# Mutating a nanobody against a Hyphomicrobiales pirin family protein

The target is a pirin family protein from Hyphomicrobiales, possibly just one domain of it, and the binder is a 117-residue nanobody.

Target sequence: MTVETSGLRGSGIVAPDTHLVQAQGPFQLRRIRPGISLGRSDDAGFGGLGLIDHARLQPGLVVRMHEHRNDEIISYMRSGRMQHTDSAGRSEVISPDRLMVMNAGSGFSHEEAVIGSDPIEMLQIFVRPDVANMEPDVQFIGLDEAERLNQWRLLTGPVGSGAPSFVRQAIYLYDTHVSAGVSIELPLVPGFDRWL

Starting nanobody: QVQLVESGGGLVQSGDSLRLSCTASGRTADFDILGWYRQAPGKRRELVADIYSNDVTNYADSVKGRFTISRDNTKDTVYLQMNSLKPEDTAVYYCNAFDIPGIDKYWGKGTQVTVSS

Structure prediction before any mutation:
Amino acid sequence: MTVETSGLRGSGIVAPDTHLVQAQGPFQLRRIRPGISLGRSDDAGFGGLGLIDHARLQPGLVVRMHEHRNDEIISYMRSGRMQHTDSAGRSEVISPDRLMVMNAGSGFSHEEAVIGSDPIEMLQIFVRPDVANMEPDVQFIGLDEAERLNQWRLLTGPVGSGAPSFVRQAIYLYDTHVSAGVSIELPLVPGFDRWL
Amino acid sequence: QVQLVESGGGLVQSGDSLRLSCTASGRTADFDILGWYRQAPGKRRELVADIYSNDVTNYADSVKGRFTISRDNTKDTVYLQMNSLKPEDTAVYYCNAFDIPGIDKYWGKGTQVTVSS
């Protein structure tokens, strides 16, 4: 999204050449820093949106136990399966059909392992919490593919919003699968900016 | 802070073996991916072999069956055993370490391997 300074306000297209790209062996990453993409020098993020990582991981890879602090992280899988194991002893498989949202707060550690023979493709969407050092939490939500066919599926919203998962910031996340030749309108949430 | 130091290169004849070592030093020596790359004159740096924290290994097709990557966590050292060396294996060999959560790569300065026919 690029903000135009003449005539029209509030929308734009951001070229991918502003992304940080890192690739090594079984690991590929494209990091979107929305503030940098909009030409800002004072903030790499965009409001409550900190950054978005687009990652590809090959079979057999394990990302070793590591800690997050004060990140609200939405792990959105396009393909493959990943085993999450955390410091609280919880172990869950995430996939295109199972969303993970981590509310890291004062500290949360986890390890992630690629399962099976299929590569992982995913987004990790980092949201800035509105209050630091809250209690850690993690959420796993089953997803039904039919709910996003040619319509917007609400995945995440603020605490109390009624979304199936929450982040502790004024951020809503939707996804969709649009068939060839079909048009759908963007979700309307009054008072919110949209990043696509 | 993290330094990777390669050793074990040299001049050998076709059919010989060499063992390369790479020792990591610094406050964090535990990495998600450790590996060996090589660069021959006029060519791009290419992966030779890597090893993950769970000991999964990968090899370039050109070295499969001849080279073996391994590590010793007690010495913060990764090894490349190179058997049945060919003149085509002549290159500077670089040690590499990658910390995925931090998105940090580290490279050694390289060690020359020369294989005469």

The site spans two target stretches of strand and loop, Val21 to Arg31 and Gln58 to His66. It mixes hydrophobic residues (Pro26, Phe27, Leu29, Leu61, Val62, Val63) with polar glutamines and the positively charged Arg64. Numbering is sequential along each chain and follows no antibody scheme.

Every structure and binding outcome here is computed, and none has been measured. Each mutant is built on and compared with the current lead, initially the starting nanobody.

## D32Y/I33R/A97Q/I103D

The binder's Asp32 hydrogen-bonds to the backbone of target Arg64, Ile33 rests on Pro26 and Leu61, and Ile103 meets Gln22 and Leu29. Ala97 has no steady target contact.

Together, these mutations are expected to reduce affinity sharply, and the nanobody cannot be placed reliably. Putting charges where two isoleucines meet largely hydrophobic surface is a plausible cause, though no single mutation can be blamed.

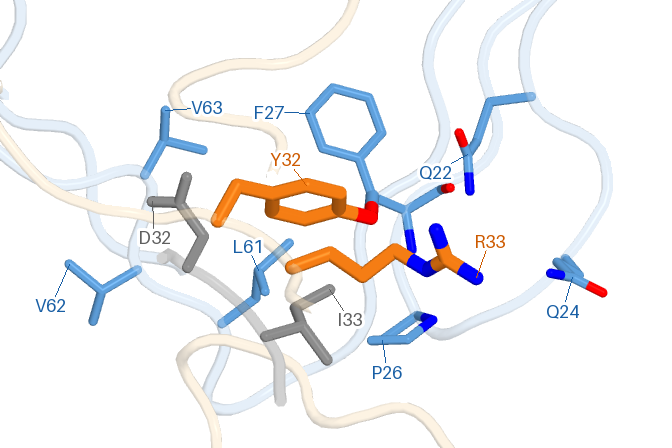
D32Y and I33R, with old side chains in gray, new ones in orange, and target residues including Pro26, Leu61 and Val63 in blue. Each close-up shows one of several predicted models, with close polar atoms joined by dashes; the text counts only contacts that most of the models share.

## F98N

Phe98, in the binder's CDR3, lies against target Gln22, Gln24 and Phe27. Asparagine here is expected to reduce affinity greatly and leaves no dependable model of the complex. A small amide probably cannot replace the broad, nonpolar face that the ring offers Phe27.

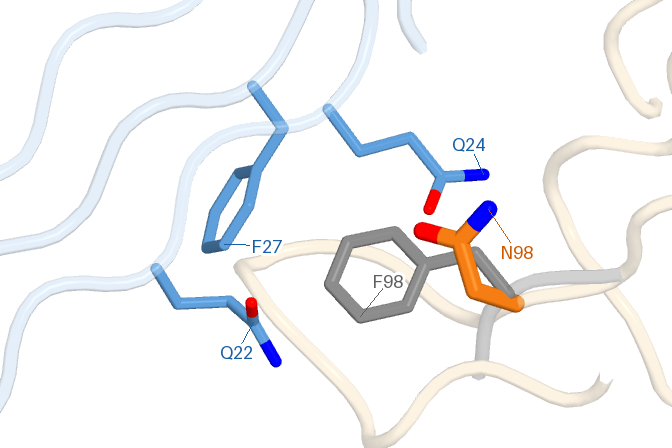
F98N, superimposed on the earlier design's pose, beside target Gln22, Gln24 and Phe27.

## Y52L

In CDR2, Tyr52 covers target Pro26, Gly60 and Leu61. The swap is expected to enhance affinity, so this mutant becomes the current lead.

Leu52 keeps the Pro26 and Leu61 contacts, while binder Ile33 now reaches target Gln24. Leucine preserves hydrophobic character, and in this background its smaller size may let neighboring residues settle more comfortably.

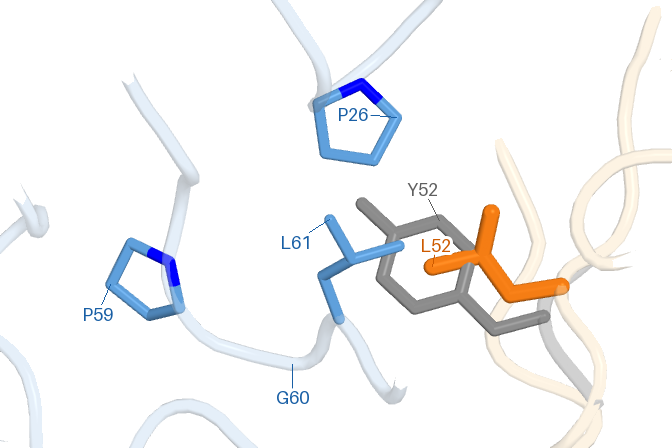
Y52L among target Pro26, Pro59, Gly60 and Leu61.

## I103Q

The binder's Ile103, in CDR3, touches target Gln22 and Leu29. Glutamine is expected to leave affinity about the same, and it is not carried forward.

Gln103 makes a backbone hydrogen bond to Gln22 and lies against Phe27 and Leu29, while binder Lys105 gains a hydrogen bond to target Gln24. Glutamine's methylene groups may stand in for isoleucine, but the added bonds bring no evident benefit.

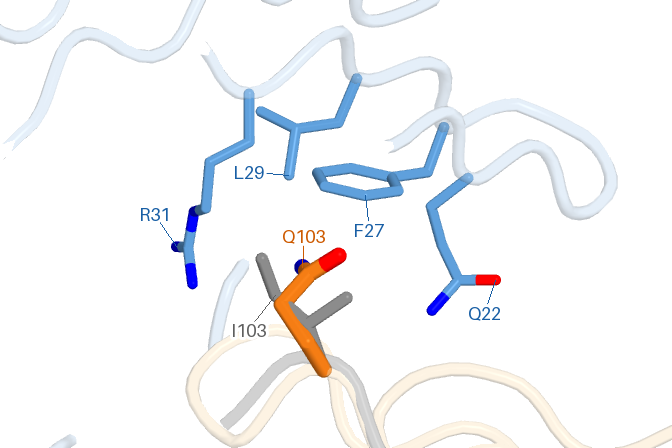
I103Q with target Gln22, Phe27, Leu29 and Arg31.

## D32E/I33L/P101I/I103G

In the current lead, Asp32 bonds to the backbone of target Arg64, and Ile33 touches Gln24 and Pro26. From CDR3, Pro101 sits on target Val63 and His66, and Ile103 on Gln22 and Leu29.

A large reduction in affinity is expected, with no convincing bound arrangement. Removing a proline and adding a glycine could loosen CDR3, although the two CDR1 mutations may also contribute.

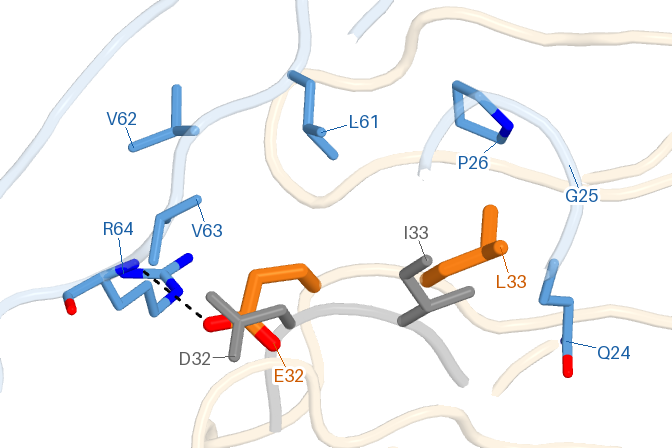
D32E and I33L near target Gln24, Pro26, Leu61 and Arg64.

## D32F/I33H/D50T/F98G

This mutant again replaces Asp32 at target Arg64 and Ile33 at Gln24 and Pro26. It also changes Asp50, which grazes target Gly25, and Phe98, which leans on Gln24 and Phe27.

The combination is expected to reduce affinity severely, and the nanobody's placement becomes uncertain. Given the F98N result, losing the Phe98 ring could be enough, but its share is not isolated here.

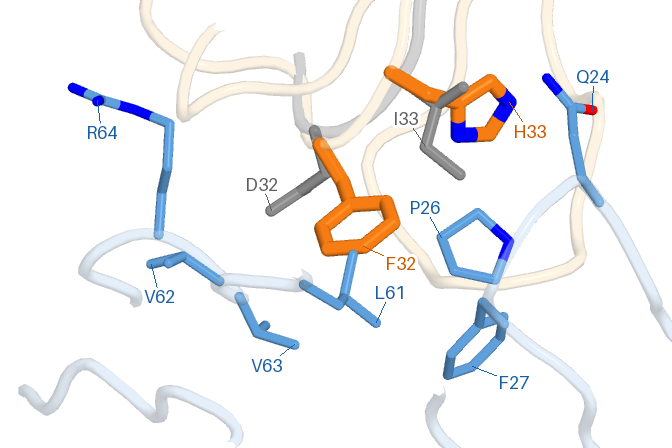
D32F and I33H, overlaid on the earlier design's pose, with target Pro26, Phe27, Leu61 and Arg64.

## A29F/D30T/D32E/K105S

In CDR1, Ala29 has no steady partner, Asp30 only brushes target Arg64, and Asp32 bonds to that arginine's backbone. In CDR3, Lys105 hydrogen-bonds to target Gln22 and the Ala23 backbone and touches Gln24.

This set is expected to enhance affinity, and all four mutations enter the current lead.

Glu32 keeps the backbone bond, adds a salt bridge with Arg64 and contacts Val63. Thr30 also hydrogen-bonds to Arg64, while Phe29 and Ser105 make no lasting contact. Elsewhere, binder Ile33 trades target Gln24 for Leu61, and binder Asn96 loses its bond to Gln24. Glutamate's extra methylene plausibly brings its charge within reach of the arginine, offsetting the lost bonds, but the credit belongs to the whole set.

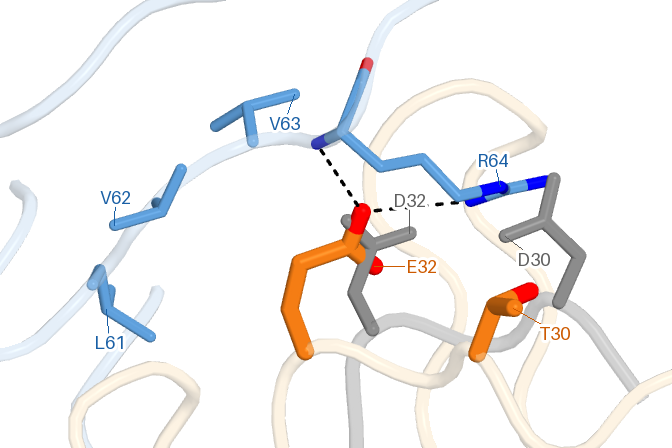
D32E and D30T beside target Leu61, Val62, Val63 and Arg64.

## P101Q

The binder's Pro101 nestles against target Val63, Arg64 and His66. This mutation alone is expected to reduce affinity steeply, and no trustworthy complex emerges. Proline probably supplies both a compact nonpolar surface and a backbone restraint that flexible, polar glutamine lacks.

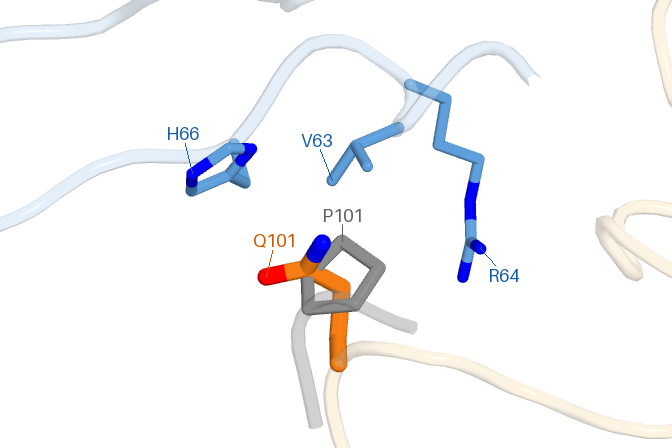
P101Q with target Val63, Arg64 and His66.

## E32M/I33V/N54H/I100Y

The binder's Glu32 engages target Val63 and Arg64, Ile33 touches Pro26 and Leu61, and Asn54 pairs backbone to backbone with Gly60. Ile100, in CDR3, sits among target Phe27, Leu61 and Val63.

Expected affinity falls far below that of the current lead, with no well-defined binding mode. Methionine cannot form the salt bridge, and tyrosine may crowd the hydrophobic patch, but these effects cannot be separated.

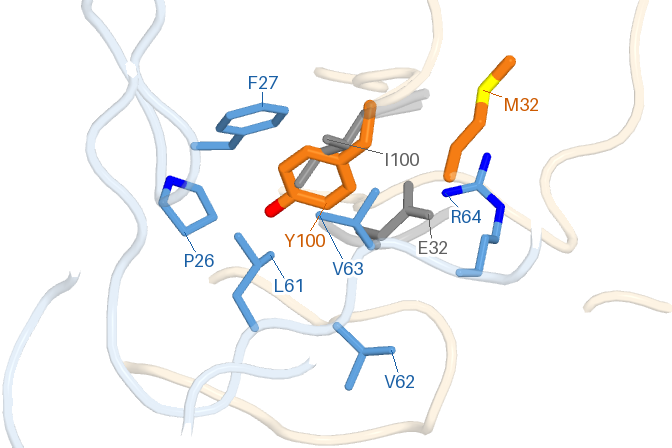
I100Y and E32M near target Phe27, Leu61, Val63 and Arg64.

## R27Y/D50E/I100V/P101A

The binder's Arg27 lies near the like-charged target Arg64, and Asp50 skims Pro26. Ile100 contacts target Phe27, Leu61 and Val63, while Pro101 contacts Val63, Arg64 and His66.

These mutations are expected to reduce affinity substantially. Tyr27 hydrogen-bonds to Arg64 and Glu50 rests on Pro26, but Val100 no longer reaches Leu61, and Ala101 retains only His66. Binder Thr30 also loses its bond to Arg64. The thinner CDR3 packing likely outweighs the gains.

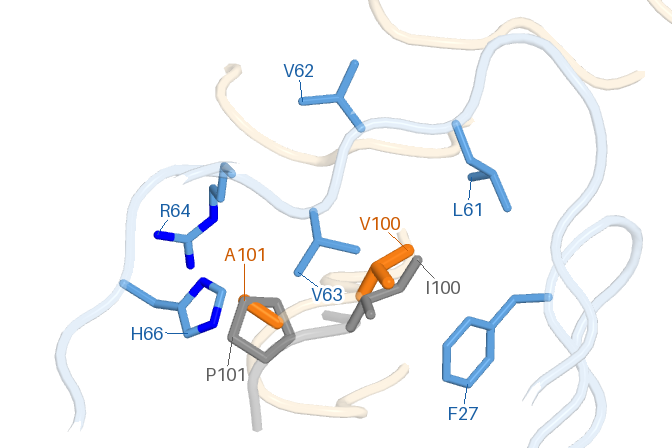
I100V and P101A against target Phe27, Leu61, Val63 and His66.

## R27E/T30W/S53L/I100L

The binder's Arg27 is close to target Arg64, and Thr30 hydrogen-bonds to it. Ser53 bonds to the backbone of target Gly60 and Val62 and lies along Leu61 and Val62, while Ile100 touches Phe27, Leu61 and Val63.

The expected result is a major loss of affinity. Leu100 keeps the same partners and Trp30 lies on Arg64, but Glu27 and Leu53 have no steady contact. Losing serine's close fit against the target strand is one reasonable suspect.

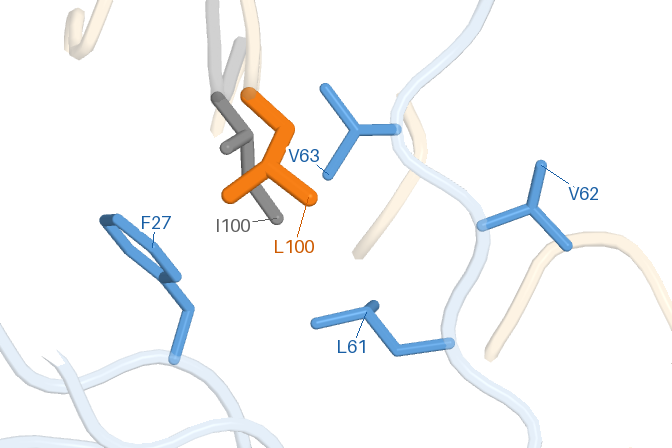
I100L with target Phe27, Leu61, Val62 and Val63.

## N54Y

Asn54, in CDR2, sits against target Gly60, their backbones joined by a hydrogen bond. Tyrosine is expected to reduce affinity, so the current lead stays.

Tyr54 touches Val62 instead of Gly60, and binder Thr30 loses its bond to Arg64. The ring may be too bulky to let CDR2 approach the target backbone closely.

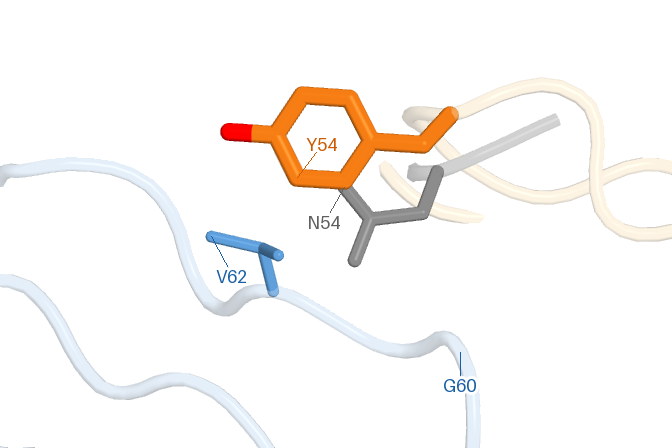
N54Y beside target Gly60 and Val62.

## I103Y

The binder's Ile103 now contacts only target Leu29. Replacing it with tyrosine is expected to reduce affinity greatly.

Yet Tyr103 touches target Phe27, Leu29 and Arg31 and hydrogen-bonds to target Asp53, while binder Ser53 loses contact with Leu61. These contacts do not explain so large a drop, though accommodating the ring might disturb the overall fit.

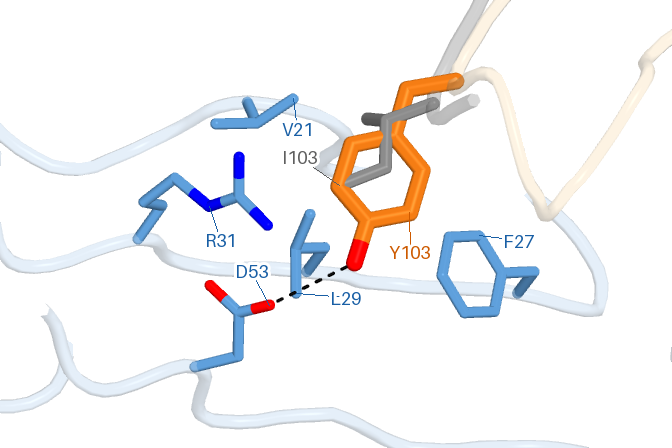
I103Y among target Phe27, Leu29, Arg31 and Asp53.

## N54T

The current lead still has Asn54 paired with the backbone of target Gly60. Threonine is expected to enhance affinity and is carried forward.

Thr54 hydrogen-bonds to the Gly60 backbone and touches both Gly60 and Val62. Binder Asp50 gains contact with target Pro26, although Thr30 and Ser53 lose their bonds to Arg64 and Val62, respectively. A compact side chain with both a hydroxyl and a methyl seems to suit exposed backbone beside a valine.

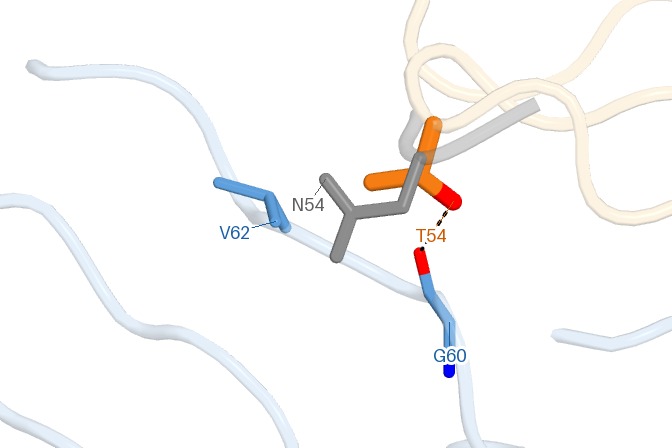
N54T beside target Gly60 and Val62.

## L52Y

The binder's Leu52 now lies on target Pro26, Gly60 and Leu61. Restoring the original tyrosine is expected to enhance affinity, making this mutant the current lead.

Tyr52 has the same partners, and binder Asp50 loses its Pro26 contact, so the contacts offer no clear explanation. Since leucine was favored earlier, the preference probably depends on the mutations acquired in between.

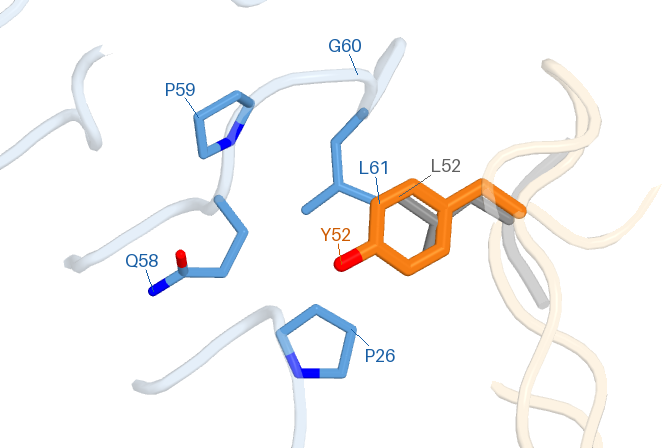
L52Y with target Pro26, Gln58, Gly60 and Leu61.

## The resulting design

The best design overall is A29F/D30T/D32E/N54T/K105S. Its predicted affinity is far better than the starting nanobody's, and its interface is modelled with confidence. In that model, binder Phe29 rests on target Arg64, and binder Asp99 joins Glu32 in forming salt bridges with it.

Final sequence: QVQLVESGGGLVQSGDSLRLSCTASGRTFTFEILGWYRQAPGKRRELVADIYSTDVTNYADSVKGRFTISRDNTKDTVYLQMNSLKPEDTAVYYCNAFDIPGIDSYWGKGTQVTVSS

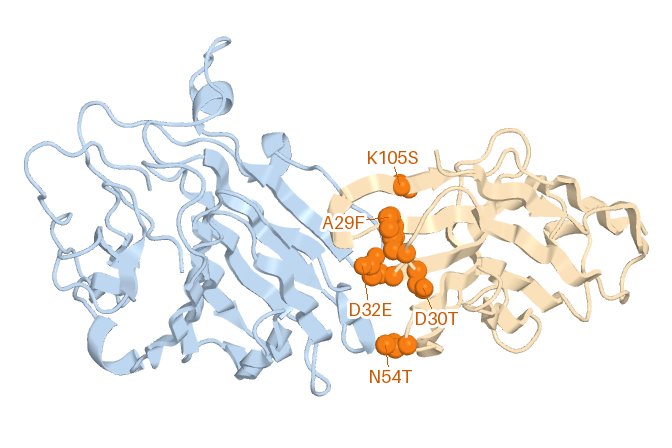
The whole final complex, with the target pale blue, the binder pale orange and side chains that differ from the start as orange spheres.

## What this target wants from a binder

The predictions favor a hydrophobic center, with binder Phe98 on target Phe27, Ile100 among Phe27, Leu61 and Val63, and Pro101 against Val63 and His66. Single mutations support Phe98 and Pro101, whereas the evidence for Ile100 comes from combinations. Binder Ile33 and Tyr52 cover target Pro26 and Leu61, with the choice of tyrosine or leucine at 52 depending on background.

Around that center, the models favor an acidic residue at binder position 32 that reaches target Arg64, and small hydrogen-bonding residues, Ser53 and Thr54, along target Gly60 to Val62. Binder position 103 accepts isoleucine or glutamine.

The predictions argue against removing the rings of Phe98 or Pro101, placing tyrosine at 54 or 103, and, more tentatively, adding charge to the hydrophobic contacts. Extra contacts at the edge are not expected to make up for a poorer fit in the center.